A tyrosine at the start of a helix stood at the centre of the site, with a histidine on one side and a small alanine on the other. It belonged to the target, a bacterial tetratricopeptide repeat protein, which was paired here with a 92-residue minibinder.

Target sequence: MISNIHNIYLRGERAYKNNKFGEAKKHLMSVVEHDTNHYASYLLLFEILNNSQSSQLQQVVKELKRINPAIVLEYKPVPKPKKISKEVNLVTISYIKLMLLQGKIIKAKRSLNTIINHGKTKKQILEAKKILKDLN

Starting binder sequence: SSLRSRIYSAGMLGAAAYREGKDREAKRNFRRFERLARRYIREKGVSISVPEAASEFYERAEAQPPGPLSISQQAEVAEGLDLMFSEIEARA

Folding the sequences together gives this model.
Amino acid sequence: MISNIHNIYLRGERAYKNNKFGEAKKHLMSVVEHDTNHYASYLLLFEILNNSQSSQLQQVVKELKRINPAIVLEYKPVPKPKKISKEVNLVTISYIKLMLLQGKIIKAKRSLNTIINHGKTKKQILEAKKILKDLN
Amino acid sequence: SSLRSRIYSAGMLGAAAYREGKDREAKRNFRRFERLARRYIREKGVSISVPEAASEFYERAEAQPPGPLSISQQAEVAEGLDLMFSEIEARA
Repeated sequence: MISNIHNIYLRGERAYKNNKFGEAKKHLMSVVEHDTNHYASYLLLFEILNNSQSSQLQQVVKELKRINPAIVLEYKPVPKPKKISKEVNLVTISYIKLMLLQGKIIKAKRSLNTIINHGKTKKQILEAKKILKDLN
Repeated sequence: SSLRSRIYSAGMLGAAAYREGKDREAKRNFRRFERLARRYIREKGVSISVPEAASEFYERAEAQPPGPLSISQQAEVAEGLDLMFSEIEARA
């Protein structure tokens, strides 16, 4: 019997193979929300996040090494001086709201505290404080 | 490291070595994988053999082209391991 998790993974895998990386990420994130040990999902998330140089790459790498300590990962070179590549910068709060929608309350609170302590704009910090207050 | 993570490591190392033509390394890692998987099945108290539980994993490893596995190819093989653990846990 194929589990519900496996069906969600297949949707993410299919989207990934069709270069629909936003859709793939959505499905693969849903998989790992329900099964924190789903190694194949973290592998595809690594590919997506590494190619986009997302700030979330480090957390996925941590999970991969927790599940398979023998993994060897090759990172894409980061064009350092260029610029803030992908800083889904202006959607950082939106990304946290997505975590909350996925039920990742502890992870979302941690990210909100990071924004409060190191945020770049007052608006961002105030919004993060408001969201955190509503979660407590 | 946990028994589960040791199984993942042995399985993925075995599959990678197998596709790279490193027969001795592949055999060593697959033997370790099967030994650890048998222990895991026994500790869960379930009645399934390693060949049955790992069938998807082996099939997916065999299906990859020769040579080093890309991350996407590793994911195809890894889904076989994820399915194996899901099956064992469901029977526990």

All structures and binding outcomes described here were computed predictions, not measurements.

The starting binder met that tyrosine, target Tyr39, with its first and fourth helices. The first also lay along the target loop from Ile67 to Ala70, while the fourth reached from target Leu43 and Leu44 across to target His6. Each variant carried substitutions in the best binder so far, termed the parent, and was compared with it.

## Variant 1: Leu13Ile

Leu13, in the binder's first helix, rested against target Ala70. With isoleucine installed, the design was predicted to be an inferior binder. The new residue still met target Ala70, so the contacts did not explain the decline, although isoleucine is generally less favourable in a helix than leucine.

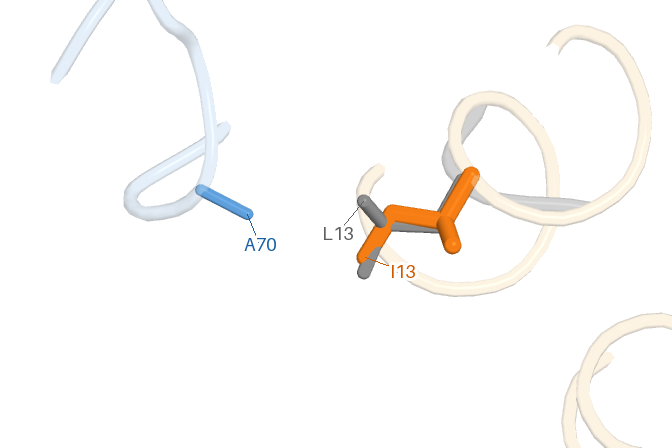
Leu13Ile beside target Ala70, with the old side chain in gray, the new one in orange and the target in blue. Only one of the repeated predictions is pictured each time, with dashes for its possible hydrogen bonds; the description keeps to bonds found in a majority of the models.

## Variant 2: Ala78Pro

Proline replaced Ala78, which sat in the fourth helix against target Tyr39 and Ala40. The variant's computed affinity was far lower than the parent's, and no reliable bound arrangement emerged. Proline lacks the amide hydrogen needed for helical hydrogen bonding and probably distorted the middle of the interface.

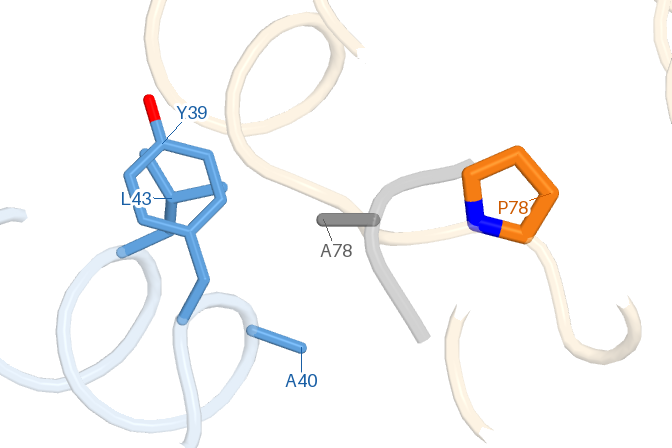
Ala78Pro overlaid on the parent's pose, with target Tyr39, Ala40 and Leu43.

## Variant 3: Ala78Leu

The same alanine, facing target Tyr39 and Ala40, was next changed to leucine. Per the model, binding moved sharply downward, and the binder could not be placed with confidence. Since leucine suits helices well, the likely cause was its bulk in a space fitted to a methyl group.

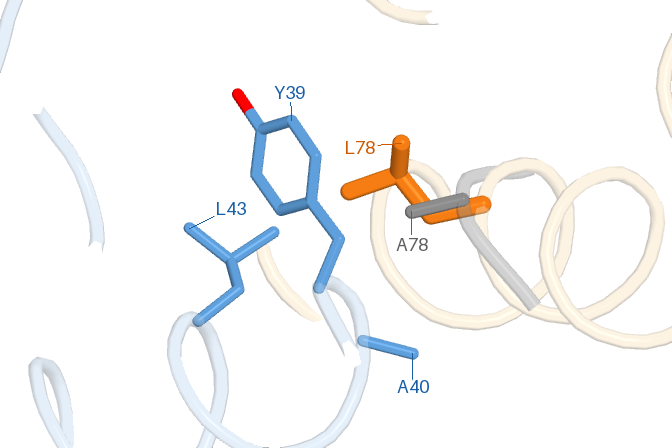
Ala78Leu with target Tyr39, Ala40 and Leu43.

## Variant 4: Arg4Glu

This substitution reversed the charge of Arg4, a first-helix residue lying against target Asn37. All told, the variant was expected to bind much more weakly, and its position on the target was uncertain. Repulsion from nearby target Asp35 may have contributed.

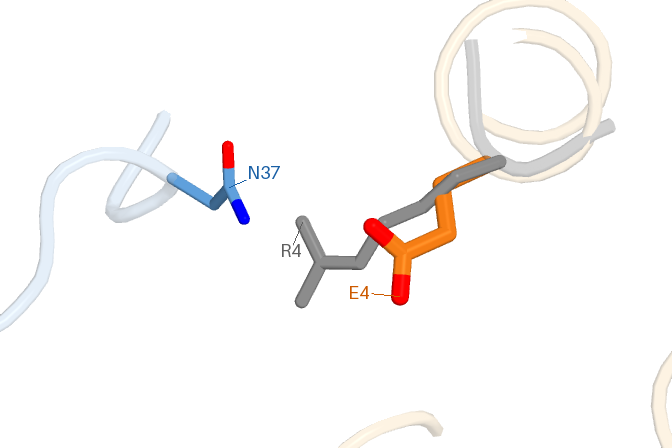
Arg4Glu beside target Asn37.

## Variant 5: Tyr8Trp, Ile71Leu, Asp82Glu and Leu83Phe

Binder Tyr8 touched target Tyr39 and Ile67 and hydrogen-bonded to the backbone of target Asn37. Binder Asp82 lay against target His38 and Tyr39 and bonded to the backbone of target Tyr39 and Ala40. Binder Ile71 met target Leu43 and Glu47, and binder Leu83 met target His6.

With all four substitutions installed, the model gave a far inferior binder without a dependable pose. Each change preserved chemical class, suggesting that shape mattered, but none could be blamed individually.

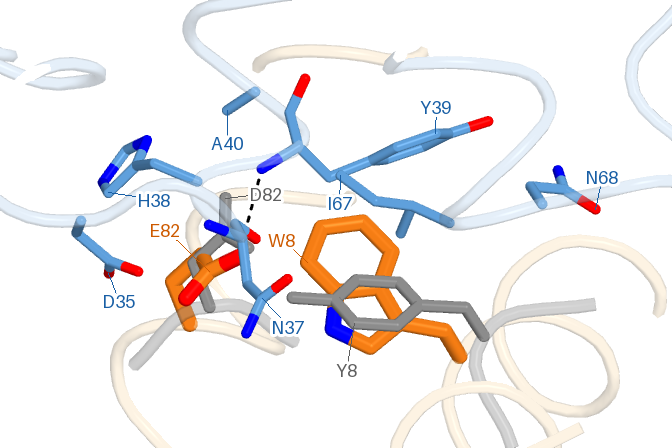
Asp82Glu and Tyr8Trp near target Asn37, His38, Tyr39, Ala40 and Ile67.

## Variant 6: Ser9Trp

Tryptophan replaced Ser9, a first-helix residue hydrogen-bonded to target Asn68. Predicted affinity was much lower than the parent's. The ring lay on target Pro69 and Ala70, and the hydrogen bond was gone. Binder Ser5 left target Pro69 to bond with the backbone of target Arg66 and Ile67, while binder Arg4 gained a salt bridge to target Asp35. The bulky ring apparently shifted the helix at a cost these gains did not repay.

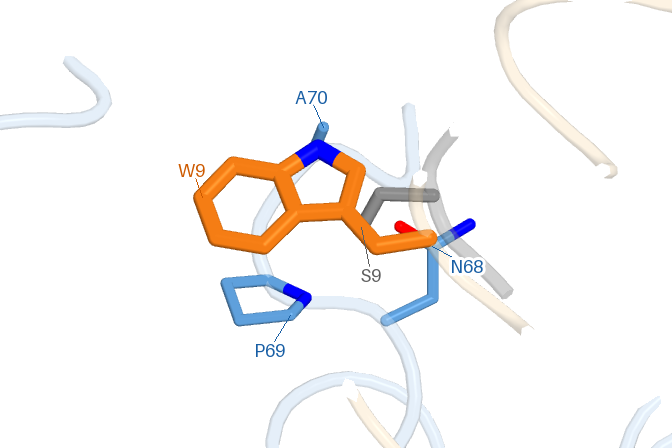
Ser9Trp with target Asn68, Pro69 and Ala70.

## Variant 7: Arg60Trp, Ser72Asp, Ala75Gln and Glu76Gln

Arg60, in the binder's third helix, had no lasting target contact. In the fourth, Ser72 grazed target Tyr16 and Leu44, Ala75 sat against target Leu43 and Leu44, and Glu76 formed a salt bridge with target Lys17 near the like-charged target Glu13.

Modelled binding moved steeply downward, leaving no trustworthy complex. Losing the salt bridge or placing polar groups beside the leucines could have been responsible.

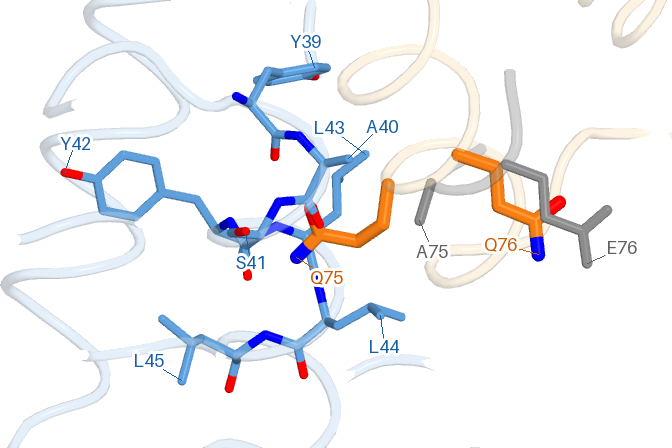
Ala75Gln and Glu76Gln overlaid on the parent's pose, with target Tyr39 through Leu45.

## Variant 8: Arg19Ala

Alanine replaced Arg19, a first-helix residue that made no persistent contact with the target. All told, the variant was predicted to bind more strongly, and it became the parent. Ala19 made no such contact either, so the interface offered no explanation, and any effect was presumably indirect.

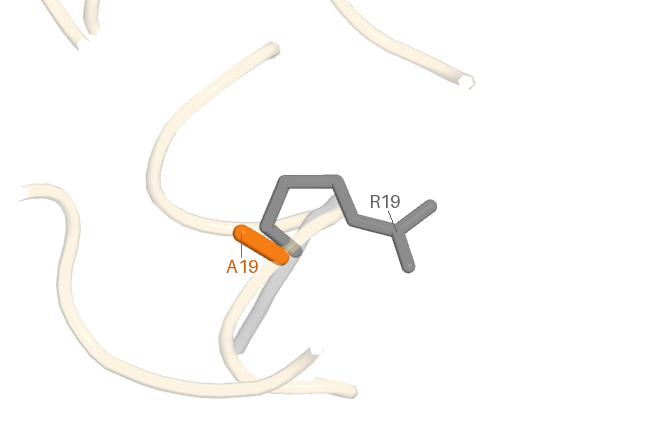
Arg19Ala, with no target residue close enough to be drawn.

## Variant 9: Asp82Ser

Binder Asp82 held the backbone of target Tyr39 and Ala40 through hydrogen bonds. With serine installed, the design was computed to be a poorer binder. Ser82 only brushed target His38 and Tyr39, although binder Ser5 gained bonds to the backbone of target Arg66 and Ile67. A carboxylate suits the exposed amide groups at the start of a helix, and the shorter, neutral serine probably could not cap the target helix in this way.

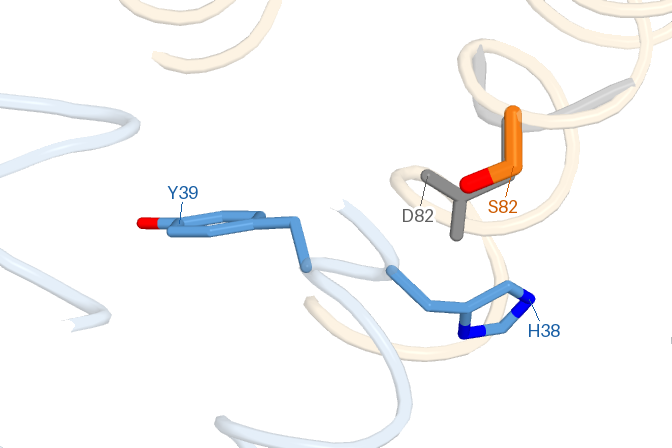
Asp82Ser with target His38 and Tyr39, the parent overlaid on the variant's pose.

## Variant 10: Met12Ile

Met12, in the first helix, lay against target Tyr39 and was changed to isoleucine. The variant's expected affinity was far below the parent's, and its placement was unresolved. Flexible methionine can drape over an aromatic ring, whereas a side chain branched near the backbone may have fitted poorly.

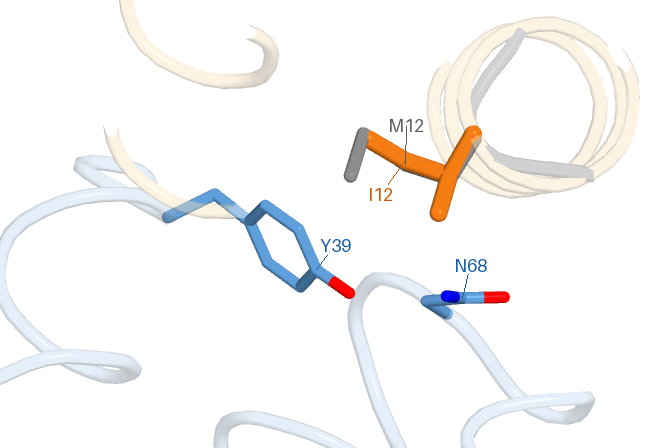
Met12Ile with target Tyr39 and Asn68.

## Variant 11: Met12Asp, Ala75Tyr, Glu79Met and Leu83His

In the parent, Met12 touched target Tyr39, Ala75 touched target Ala40, Leu43 and Leu44, and Leu83 touched target His6. Binder Glu79 lay against target His6 and Tyr9, hydrogen-bonding to the former.

Per the model, binding moved downward. Binder Asp12 stayed against target Tyr39 and hydrogen-bonded to it and to target Asn68. Binder Tyr75 met target Glu13, Leu43 and Leu44, while binder Met79 retained only target Tyr9. Binder His83 had no stable partner, and binder Ile71 lost target Leu43. The losses along the fourth helix may have outweighed the new bonds.

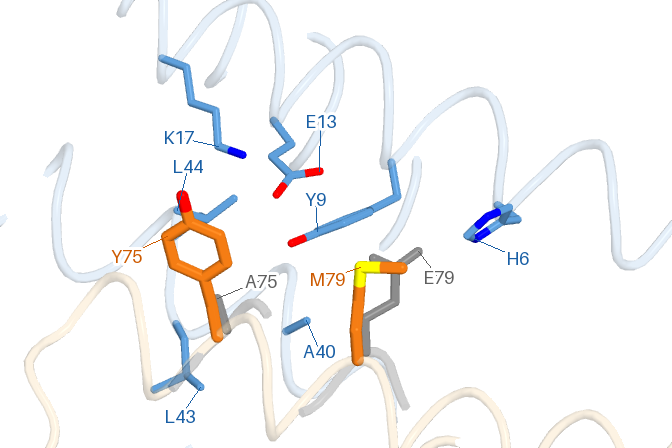
Ala75Tyr and Glu79Met near target His6, Tyr9, Glu13, Leu43 and Leu44.

## Variant 12: Ser5Lys, Ile71Glu, Glu79Gln and Ala90Leu

Of these binder residues, Ser5 touched target Pro69, Ile71 met target Leu43 and Glu47, Glu79 bonded to target His6, and Ala90 had no regular partner. All told, the variant was predicted to bind far more weakly, with no credible docked structure. A glutamate at position 71, facing a leucine and another acid, was one plausible cause among the four.

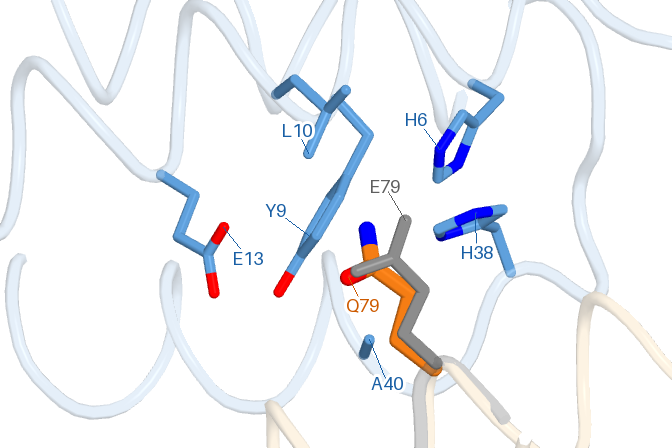
Glu79Gln overlaid on the parent's pose, near target His6, Tyr9 and Glu13.

## Variant 13: Ala16Lys, Leu36Asn, Ile48Leu and Ser72Ala

Binder Ser72 skimmed target Tyr16 and Leu44. Ala16 in the first helix, Leu36 in the second and Ile48 in a loop had no sustained contact with the target.

With these substitutions installed, the design was predicted to be a superior binder, and all four were carried forward. Ala72 skimmed the same residues and the others remained unengaged, so the contacts neither explained the gain nor singled out a substitution.

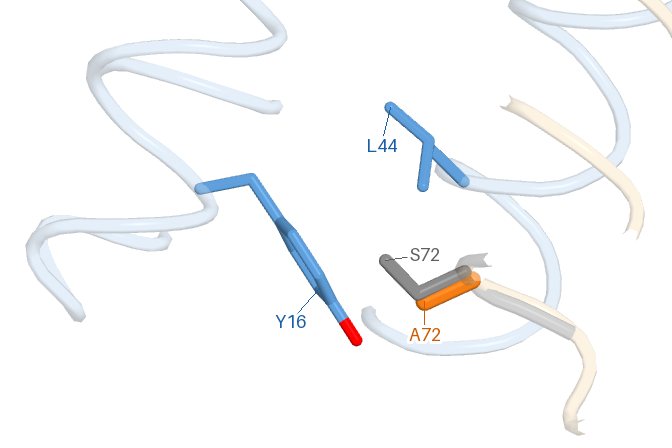
Ser72Ala with target Tyr16 and Leu44.

## Variant 14: Glu79Phe

Phenylalanine replaced binder Glu79, which hydrogen-bonded to target His6, touched target Tyr9 and lay near the negative charge of target Glu13. Computed affinity was higher than the parent's, and the substitution was kept.

The ring nestled among target His6, Tyr9, Leu10, His38 and Ala40, and binder Ser86 now touched and hydrogen-bonded to target His6. Phenylalanine probably filled an aromatic, partly nonpolar pocket while removing a charge repulsion, with the serine making up for the lost bond.

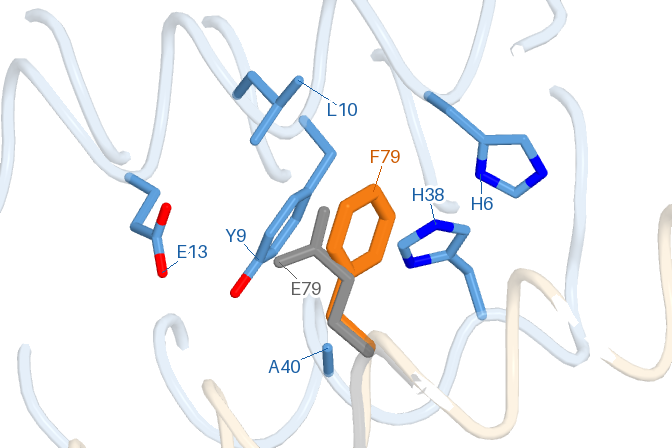
Glu79Phe with target His6, Tyr9, Leu10, Glu13, His38 and Ala40.

## Variant 15: Asp82His

Binder Asp82, still bonded to the backbone of target Tyr39 and Ala40, was changed to histidine. Binding moved far downward in the model. His82 touched only target His38, and the binder lost contacts from Arg4 to target Asn37, Ile71 to target Phe46 and Phe79 to target Ala40. As with Asp82Ser, binder Ser5 gained bonds to the target loop backbone. Both replacements removed the helix cap, and the larger histidine probably also pushed neighbouring surfaces apart.

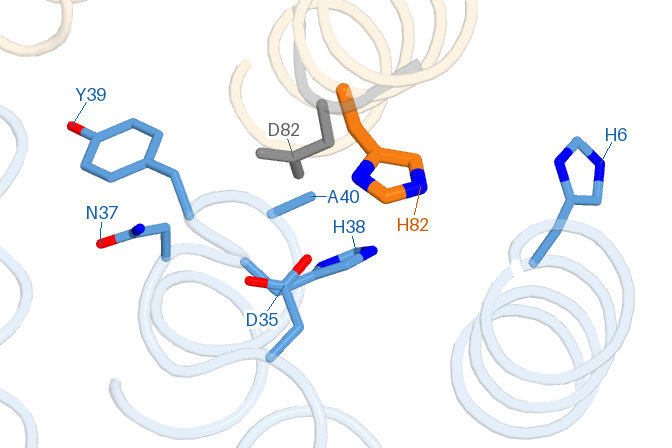
Asp82His near target Asn37, His38, Tyr39 and Ala40.

## Variant 16: Gln74Tyr

Tyrosine replaced Gln74, a fourth-helix residue in glancing contact with target Leu43. All told, the variant was expected to bind about as well as the parent, which was retained. Tyr74 likewise scarcely reached the leucine, and binder Ile71 lost target Phe46. The position seemed too peripheral to profit from a ring.

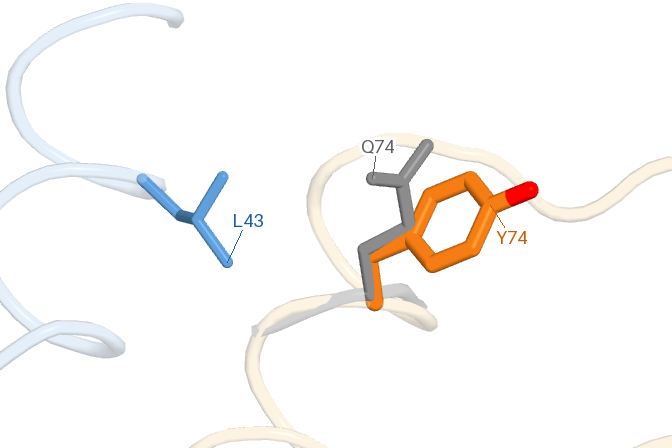
Gln74Tyr beside target Leu43.

## Variant 17: Tyr8His

In this parent, Tyr8 rested on target Tyr39 and Ile67. With histidine installed, the model gave a roughly equivalent binder, and the substitution was not adopted. His8 kept both contacts and added target Asn68, suggesting that a smaller ring could do similar work.

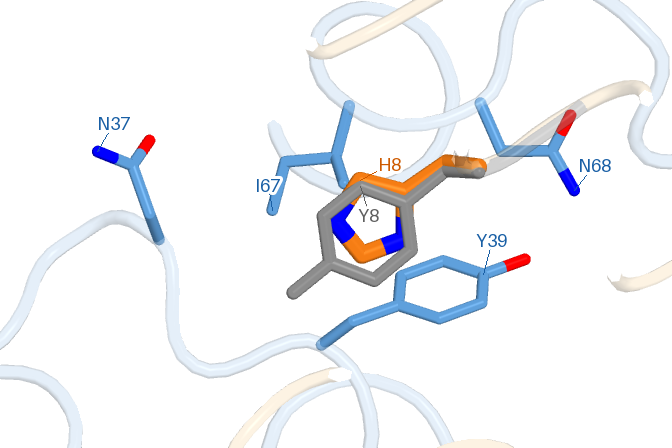
Tyr8His with target Asn37, Tyr39, Ile67 and Asn68.

## Variant 18: Ile71Ala, Ala75Leu, Leu83Glu and Ser86Val

Along the fourth helix, Ile71 met target Leu43, Phe46 and Glu47, and Ala75 met target Leu43 and Leu44. Binder Leu83 and Ser86 both touched target His6, the serine also hydrogen-bonding to it.

Predicted affinity was far lower than the parent's, and no convincing binding mode was found. Disturbing both ends of the helix's contact face may have been too much, although the individual effects could not be separated.

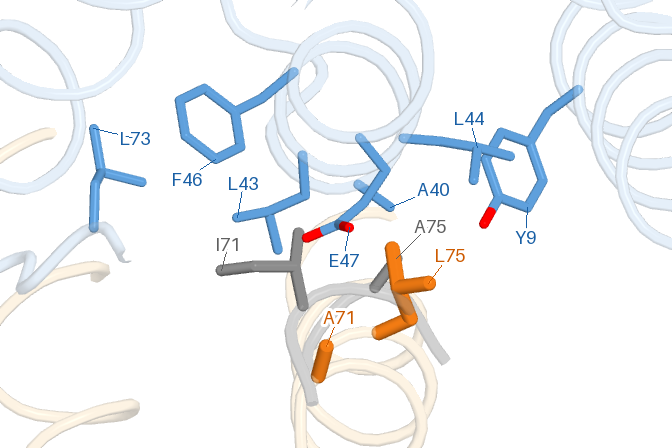
Ala75Leu and Ile71Ala near target Leu43, Leu44, Phe46 and Glu47.

## Variant 19: Ile71Val

Valine shortened binder Ile71, which lay against target Leu43, Phe46 and Glu47. Per the model, binding moved neither appreciably up nor down, and the parent stood. Val71 kept target Leu43 and Glu47, so the missing contact with target Phe46 appeared to matter little.

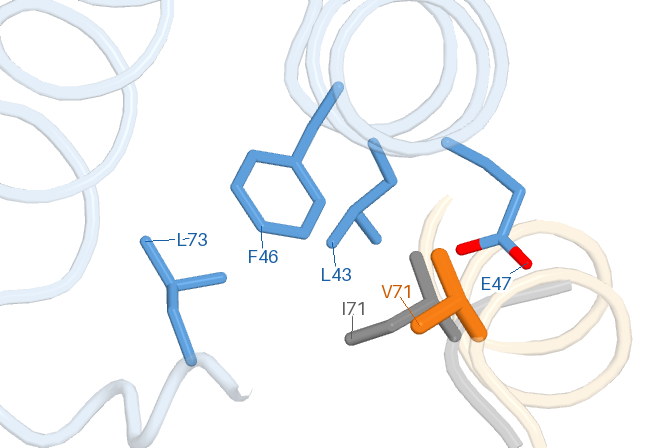
Ile71Val with target Leu43, Phe46, Glu47 and Leu73.

## The resulting design and the target's preferences

The best design was variant 14, which carried Ala16Lys, Arg19Ala, Leu36Asn, Ile48Leu, Ser72Ala and Glu79Phe. Its interface was modelled with confidence, and it was predicted to bind far better than the starting binder.

Final binder sequence: SSLRSRIYSAGMLGAKAYAEGKDREAKRNFRRFERNARRYIREKGVSLSVPEAASEFYERAEAQPPGPLSIAQQAEVAFGLDLMFSEIEARA

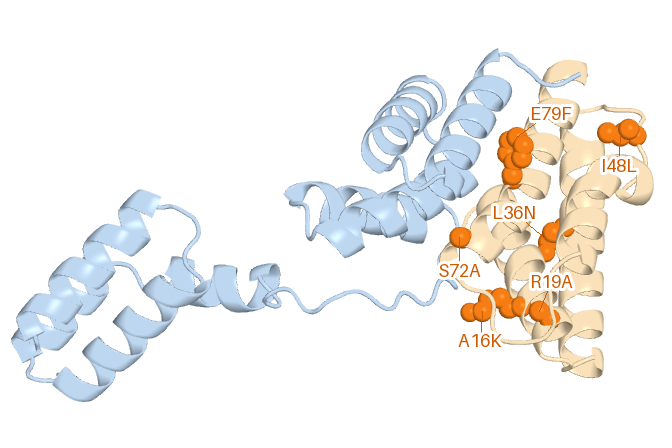
The whole final complex, with the target in pale blue, the binder in pale orange and side chains that differ from the start as orange spheres.

The predictions favoured a fourth helix fitted closely around target Tyr39 and Ala40. This meant aspartate at binder position 82 to bond to their backbone, a small alanine at 78, and phenylalanine at 79 to fill the pocket beside target His6 and Tyr9. Isoleucine or valine served at 71. Binder Ala75, Glu76, Leu83 and Ser86 completed this face, although none was tested alone.

On the first helix, the predictions favoured arginine at 4, a tyrosine or histidine ring at 8, a small hydrogen-bonding serine at 9, and methionine and leucine over isoleucine at 12 and 13. They argued against bulk at 9 or 78, proline at 78, an acid at 4, and loss of the aspartate at 82. Positions with little or no target contact also yielded predicted gains, for reasons the contacts did not reveal.